Minibinder variants against a HicB family protein

The target is a HicB family protein from Negativicutes.

Target sequence: MKEDLQYYMSLPYREVIEADPSGGFVGHIAELPGCITQAETKTALLDLLDDAKEEWLAAALEDGVAIPEPARAEDYSGRFNLRLPKSLHKDLALTAKMEGVSLNQLAMCLIAGGLKASAAKQ

Starting binder sequence: SKKFVAKLGPEERRIFLAEAEKMGRELFAIYQQLSIKAFGQALISLKKELSPHLFRYVLRVYVRLLSQ

Folding the sequences together gives this model.
């Protein structure tokens, strides 16, 4: 033990929602394996997902199972190495020059936009 | 839930825990093999059909299996 249910309920767990091709929605908590539910509407899904999260956490605490916590931004340096094809590197550099920004600034904007678009399609 | 189980006689406790183990393993198998929607439906059905005590122990089995 270290923390109680209220501690974990306050953490910023990521709720992932997807429309199901057969109708309705499914949702899960990204950091909690198997914390999953479904509903006919997004509003109902959010309520059920909160319930599922609470039930998952309570069960884990009672059994003494280690509980994953959400990743925090301070856990990341903000730096990584990226290897690109030469042609893509050239296109990125030339585009940045035309727009009056650094290569890093353009890359950051494109990555952020891509991540947002990917989340919206789910 | 522990208090409820502690009050059962030895045979009733054995049956209760065996039932929770069986259903928890079935839920875990659905998680491993089936769509998220099918799993969510199964979980909702169990919550409606089982006593709160039994449902909690089913979840405890399920979460334990996830941790292995």
């Amino acid at each position: 033990m270290k923390e109680d249910l209220q501690y974990y309920m306050s953490l910023p767990y990521r709720e992932v929602i997807e429309a199901d091709p057969s109708g309705g929605f499914v949702g899960h908590i990204a950091e909690l394996p198997g914390c999953i539910t479904q509903a006919e509407t997004k509003t109902a899904l959010l309520d059920l997902l909160d319930d599922a999260k609470e039930e998952w956490l309570a069960a884990a605490l009672e059994d003494g199972v280690a509980i994953p916590e959400p990743a925090r931004a301070e856990d990341y340096s903000g730096r990584f190495n990226l290897r690109l094809p030469k042609s893509l590197h050239k296109d990125l550099a030339l585009t940045a020059k035309m727009e009056g920004v650094s290569l890093n600034q353009l890359a950051m904007c494109l990555i952020a936009g891509g991540l947002k678009a990917s989340a919206a399609k789910q | 839930s522990k208090k409820f189980v502690a009050k059962l006689g030895p045979e009733e406790r054995r049956i209760f825990l065996a039932e929770a183990e069986k259903m928890g393993r079935e839920l875990f198998a659905i998680y491993q093999q089936l769509s998220i929607k099918a799993f969510g439906q199964a979980l909702i059905s169990l919550k409606k059909e089982l006593s709160p005590h039994l449902f909690r122990y089913v979840l405890r089995v399920y979460v334990r299996l996830l941790s292995q």

All structures and binding outcomes described here are computed predictions, not measurements.

The mutant F55S+L59P underperforms the starting sequence in silico. Before the swaps, binder Leu59 in helix 4 rests against target Glu55, which binder Phe55 only grazes. The mutant cannot be placed reliably on the target, plausibly because proline disrupts the helix.

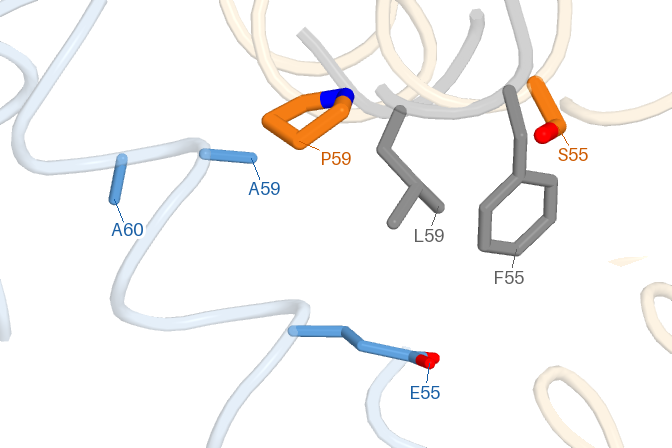
F55S+L59P overlaid on the parent pose near target Glu55, Ala59 and Ala60, with old side chains gray, new ones orange and target residues blue. Only one of the repeated predictions is pictured each time, with dashes for its possible hydrogen bonds; the description keeps to bonds found in a majority of the models.

R56M+L66E underperforms by a wide margin. In the parent sequence, binder Arg56 forms a salt bridge with target Glu62, and binder Leu66 lies against target Pro33. No dependable complex emerges. Methionine cannot keep the bridge, and glutamate probably suits the nonpolar proline ring poorly.

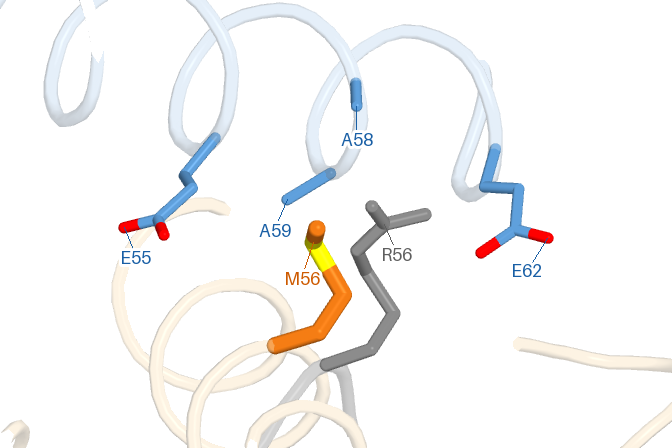
R56M with target Glu55, Ala58, Ala59 and Glu62.

With Y31F+R56L, the binder underperforms. Its Tyr31, in helix 2, originally covers target Gly34 and Ile36. Phenylalanine keeps the ring without the hydroxyl, while leucine removes the charge that pairs with target Glu62. The mutant's placement is uncertain, and either loss could matter.

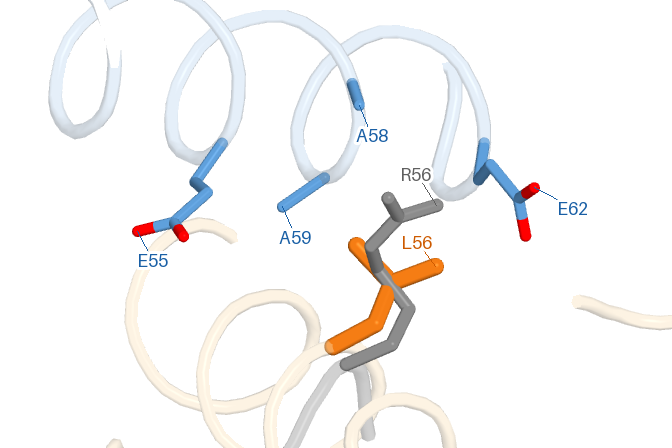
R56L beside target Glu55, Ala58, Ala59 and Glu62.

F39Q+L43S underperforms the parent sequence. In binder helix 3, Phe39 leans on target Ile36 and Leu43 brushes it. Polar replacements would cover this hydrophobic strand residue less well, which may be why no clear binding mode appears.

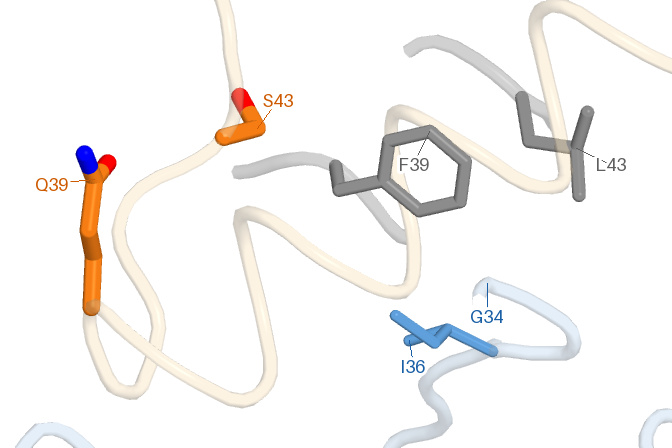
F39Q+L43S overlaid on the parent pose near target Gly34 and Ile36.

The pair R60K+R64N underperforms in silico. Binder Arg60 lies across target Ala59, Glu62 and Asp63, forming a salt bridge with the aspartate, while binder Arg64 skims the interface edge. Lysine preserves the charge at position 60, yet the mutant finds no convincing fit.

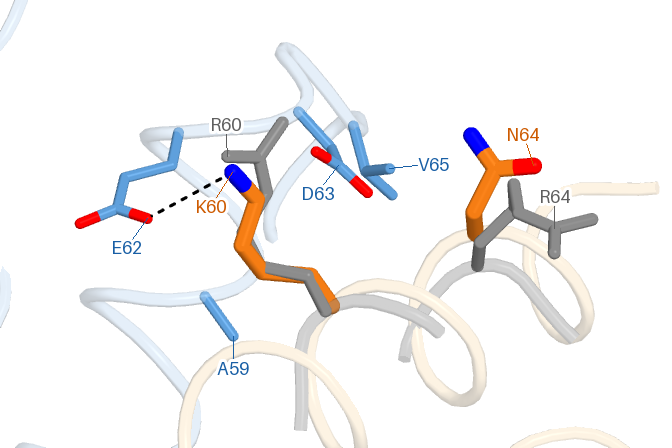
R60K+R64N with target Ala59, Glu62, Asp63 and Val65.

Carrying Q41E+R60K, the binder underperforms. Its Gln41 originally touches target Gln38, and glutamate adds negative charge facing an already acidic site. The new contacts are unresolved. R60K is common to two underperforming mutants but is not tested alone.

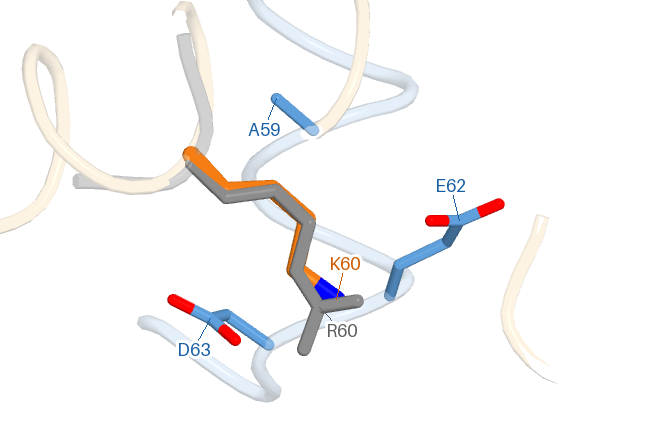
R60K near target Ala59, Glu62 and Asp63.

I44V+L66P underperforms heavily. Valine shortens the binder side chain that meets target Gln38, and proline replaces the leucine against target Pro33. With no trustworthy model of the complex, distortion of the end of helix 4 is only a plausible explanation.

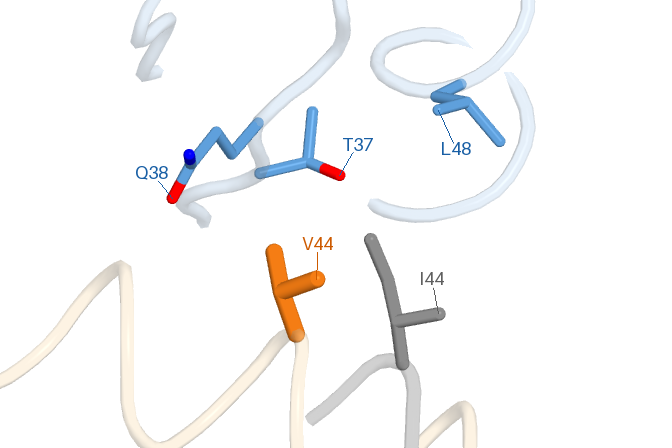
I44V with target Thr37, Gln38 and Leu48.

The mutant F39L+R60D underperforms. Leucine keeps binder position 39 hydrophobic beside target Ile36, but aspartate reverses the charge facing target Glu62 and Asp63. Repulsion is a reasonable inference, although the bound arrangement is uncertain.

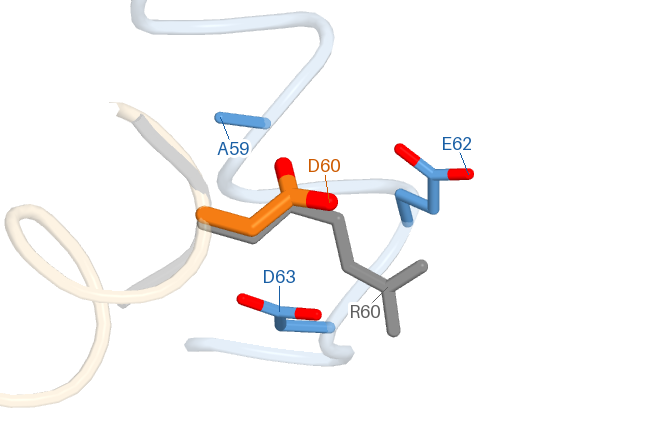
R60D beside target Ala59, Glu62 and Asp63.

R60M+L66A outperforms the starting sequence by a wide margin in silico and becomes the parent sequence. Binder Met60 gives up the salt bridge but still lies along target Ala59, Glu62 and Asp63, and binder Ala66 still reaches target Pro33. Elsewhere, binder Ser1 and Lys2 gain backbone hydrogen bonds to target Glu62, and binder Tyr31 gains a hydrogen bond to the backbone of target Gly34. Nonpolar coverage may matter more than charge at position 60, though the two swaps share the credit.

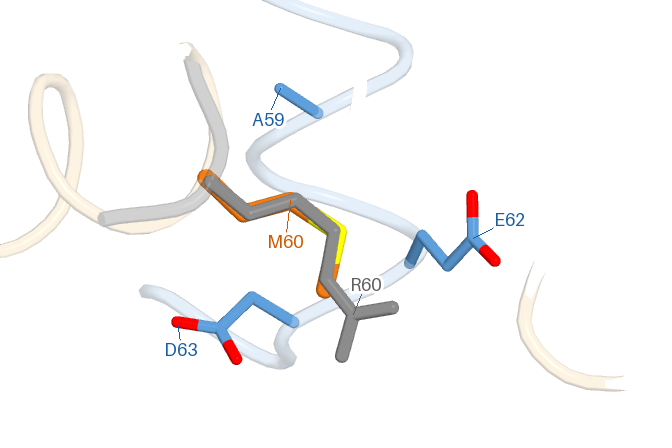
R60M with target Ala59, Glu62 and Asp63.

F39I+A66V outperforms that parent sequence, and both swaps carry forward. Binder Ile39 and Val66 keep the contacts with target Ile36 and Pro33, respectively. Binder Leu43, Ile44 and Leu59 settle against target Ile36, Gln38 and Ala59, while the Tyr31 hydrogen bond disappears. These compact, branched side chains may let the helices seat more closely.

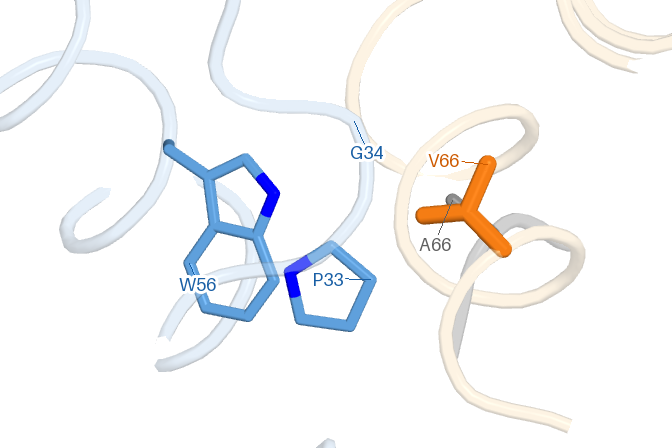
A66V near target Pro33, Gly34 and Trp56.

With K2D+V63L, the design underperforms sharply. Binder Lys2 hydrogen-bonds with target Glu62, whereas Asp2 hardly reaches it, perhaps because like charges repel. Binder Val63 touches both Trp56 and Ala60 of the target, but Leu63 keeps only Trp56, suggesting that the larger side chain fits less well.

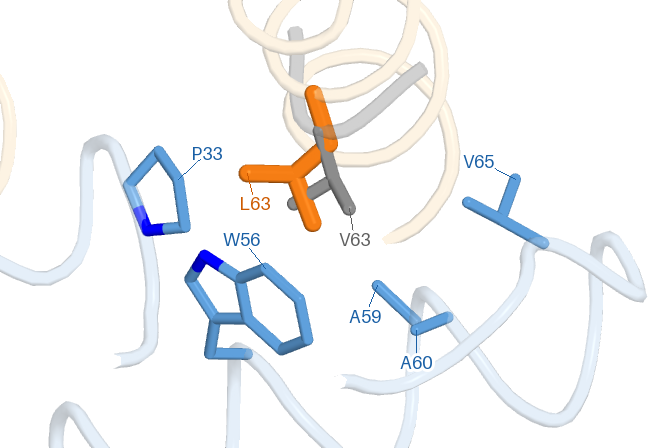
V63L with target Pro33, Trp56, Ala59, Ala60 and Val65.

L43M+S67F substantially underperforms in silico. Binder Phe67 spreads over target Trp56, Val65 and Pro68, where serine made little contact. However, binder Val63 and Arg64 lose touch with target Ala60 and Val65, and binder Met43 only skims target Ile36. The bulky ring may gain its contacts by displacing its neighbors.

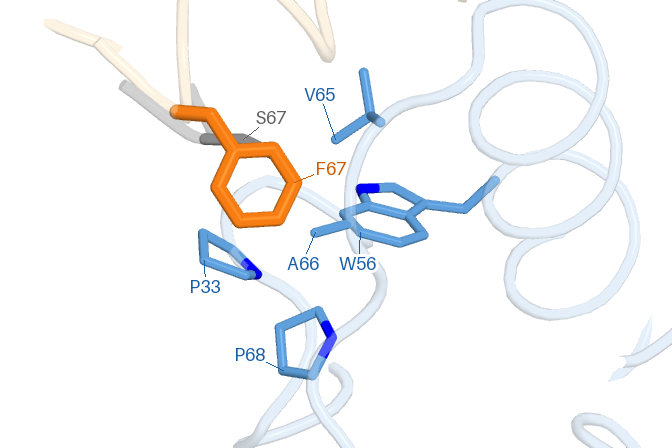
S67F among target Pro33, Trp56, Val65, Ala66 and Pro68.

The mutant I36D+I44L outperforms the parent sequence and replaces it. Binder Asp36 touches target Val26 and Ile36, where isoleucine met only Val26. Binder Leu44 keeps target Gln38 and also reaches target Leu48, a hydrophobic partner that its shape may suit. Binder Lys47 gains a salt bridge with target Asp51, although binder Leu43 eases away from target Ile36. Neither swap is isolated as the cause.

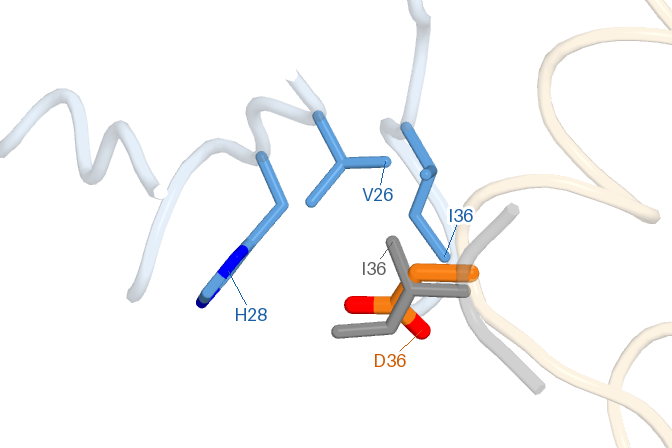
I36D with target Val26, His28 and Ile36.

L43V+R64E underperforms by a large margin. In the parent sequence, binder Arg64 forms a salt bridge with target Asp63, and Glu64 puts a like charge there instead. Binder Val43 loses leucine's marginal contact, and the hydrogen bond from binder Ser1 to target Glu62 also goes. Repulsion is a likely contributor.

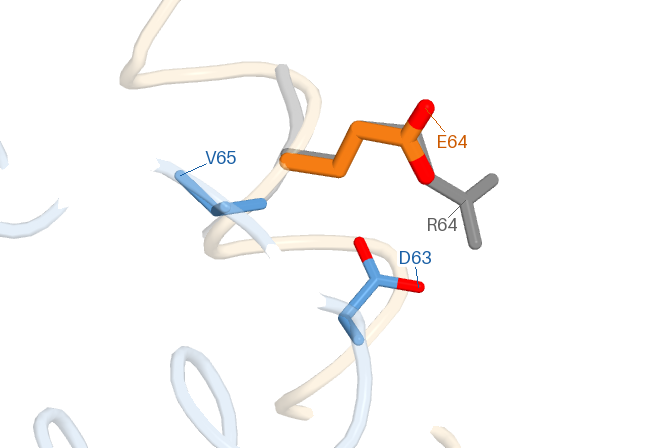
R64E beside target Asp63 and Val65.

With Y31S+K47N, the binder underperforms severely. Serine removes the ring covering target Gly34 and Ile36, and asparagine cannot replace the salt bridges from binder Lys47 to target Asp51 and Glu55. Either loss could explain why the mutant has no well-defined position on the target.

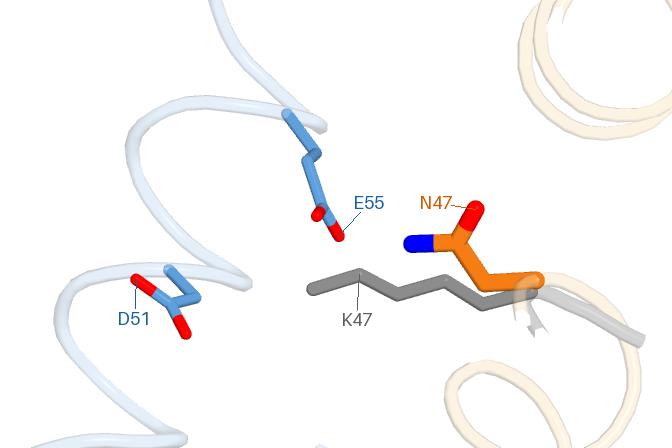
K47N overlaid on the parent pose near target Asp51 and Glu55.

I39V+L43V roughly matches the parent sequence in silico and is not kept. Binder Val39 still meets target Ile36, while binder Val43 makes no lasting contact. Since L43V is tolerated here, R64E is the likelier cause of the drop seen with L43V+R64E.

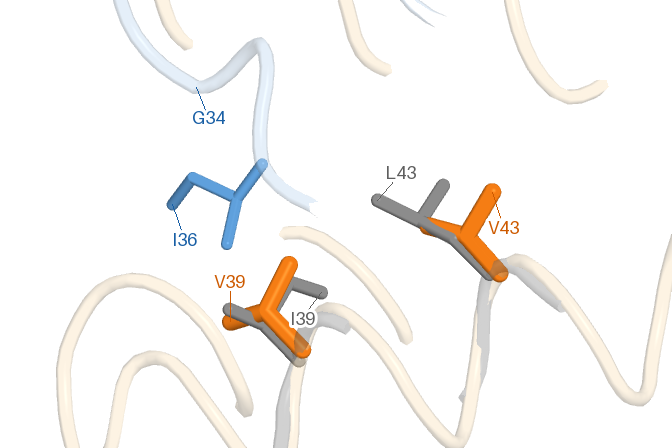
I39V+L43V with target Gly34 and Ile36.

The best design overall carries I36D+F39I+I44L+R60M+L66V relative to the start. It far outperforms the starting sequence in silico, and its interface is predicted with confidence.

Final sequence: SKKFVAKLGPEERRIFLAEAEKMGRELFAIYQQLSDKAIGQALLSLKKELSPHLFRYVLMVYVRLVSQ

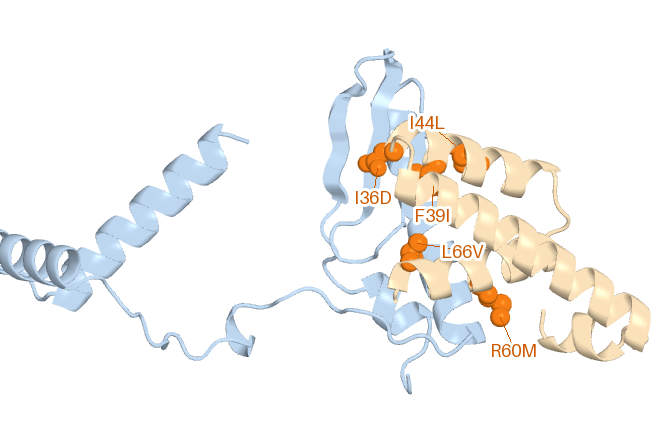
The whole final complex, with the target pale blue, the binder pale orange and side chains that differ from the start as orange spheres.

The predictions favor a binder that covers the target's nonpolar patches and meets its acidic helix with positive charge. Binder Tyr31 and a branched hydrophobic residue at 39 cover target Ile36, binder Tyr62 hydrogen-bonds to the backbone of target Gly34, and leucine at 44 reaches target Leu48. Binder Asp36 and Lys37 sit over target Val26. Along binder helix 4, the favored set is Leu59 and Met60 over target Ala59, Val63 against target Trp56 and Ala60, and a small nonpolar residue at 66 against target Pro33.

Around this core, binder Lys47 pairs with target Asp51 and Glu55, binder Arg56 and Arg64 pair with target Glu62 and Asp63, and the binder's first two residues hydrogen-bond to Glu62. Although every mutant combines two swaps, the predictions argue against acidic residues at binder positions 2, 60, 64 and 66, proline in helix 4, extra bulk at 63 and 67, polar replacements at 39 and 43, and removing the charge at 47 or 56.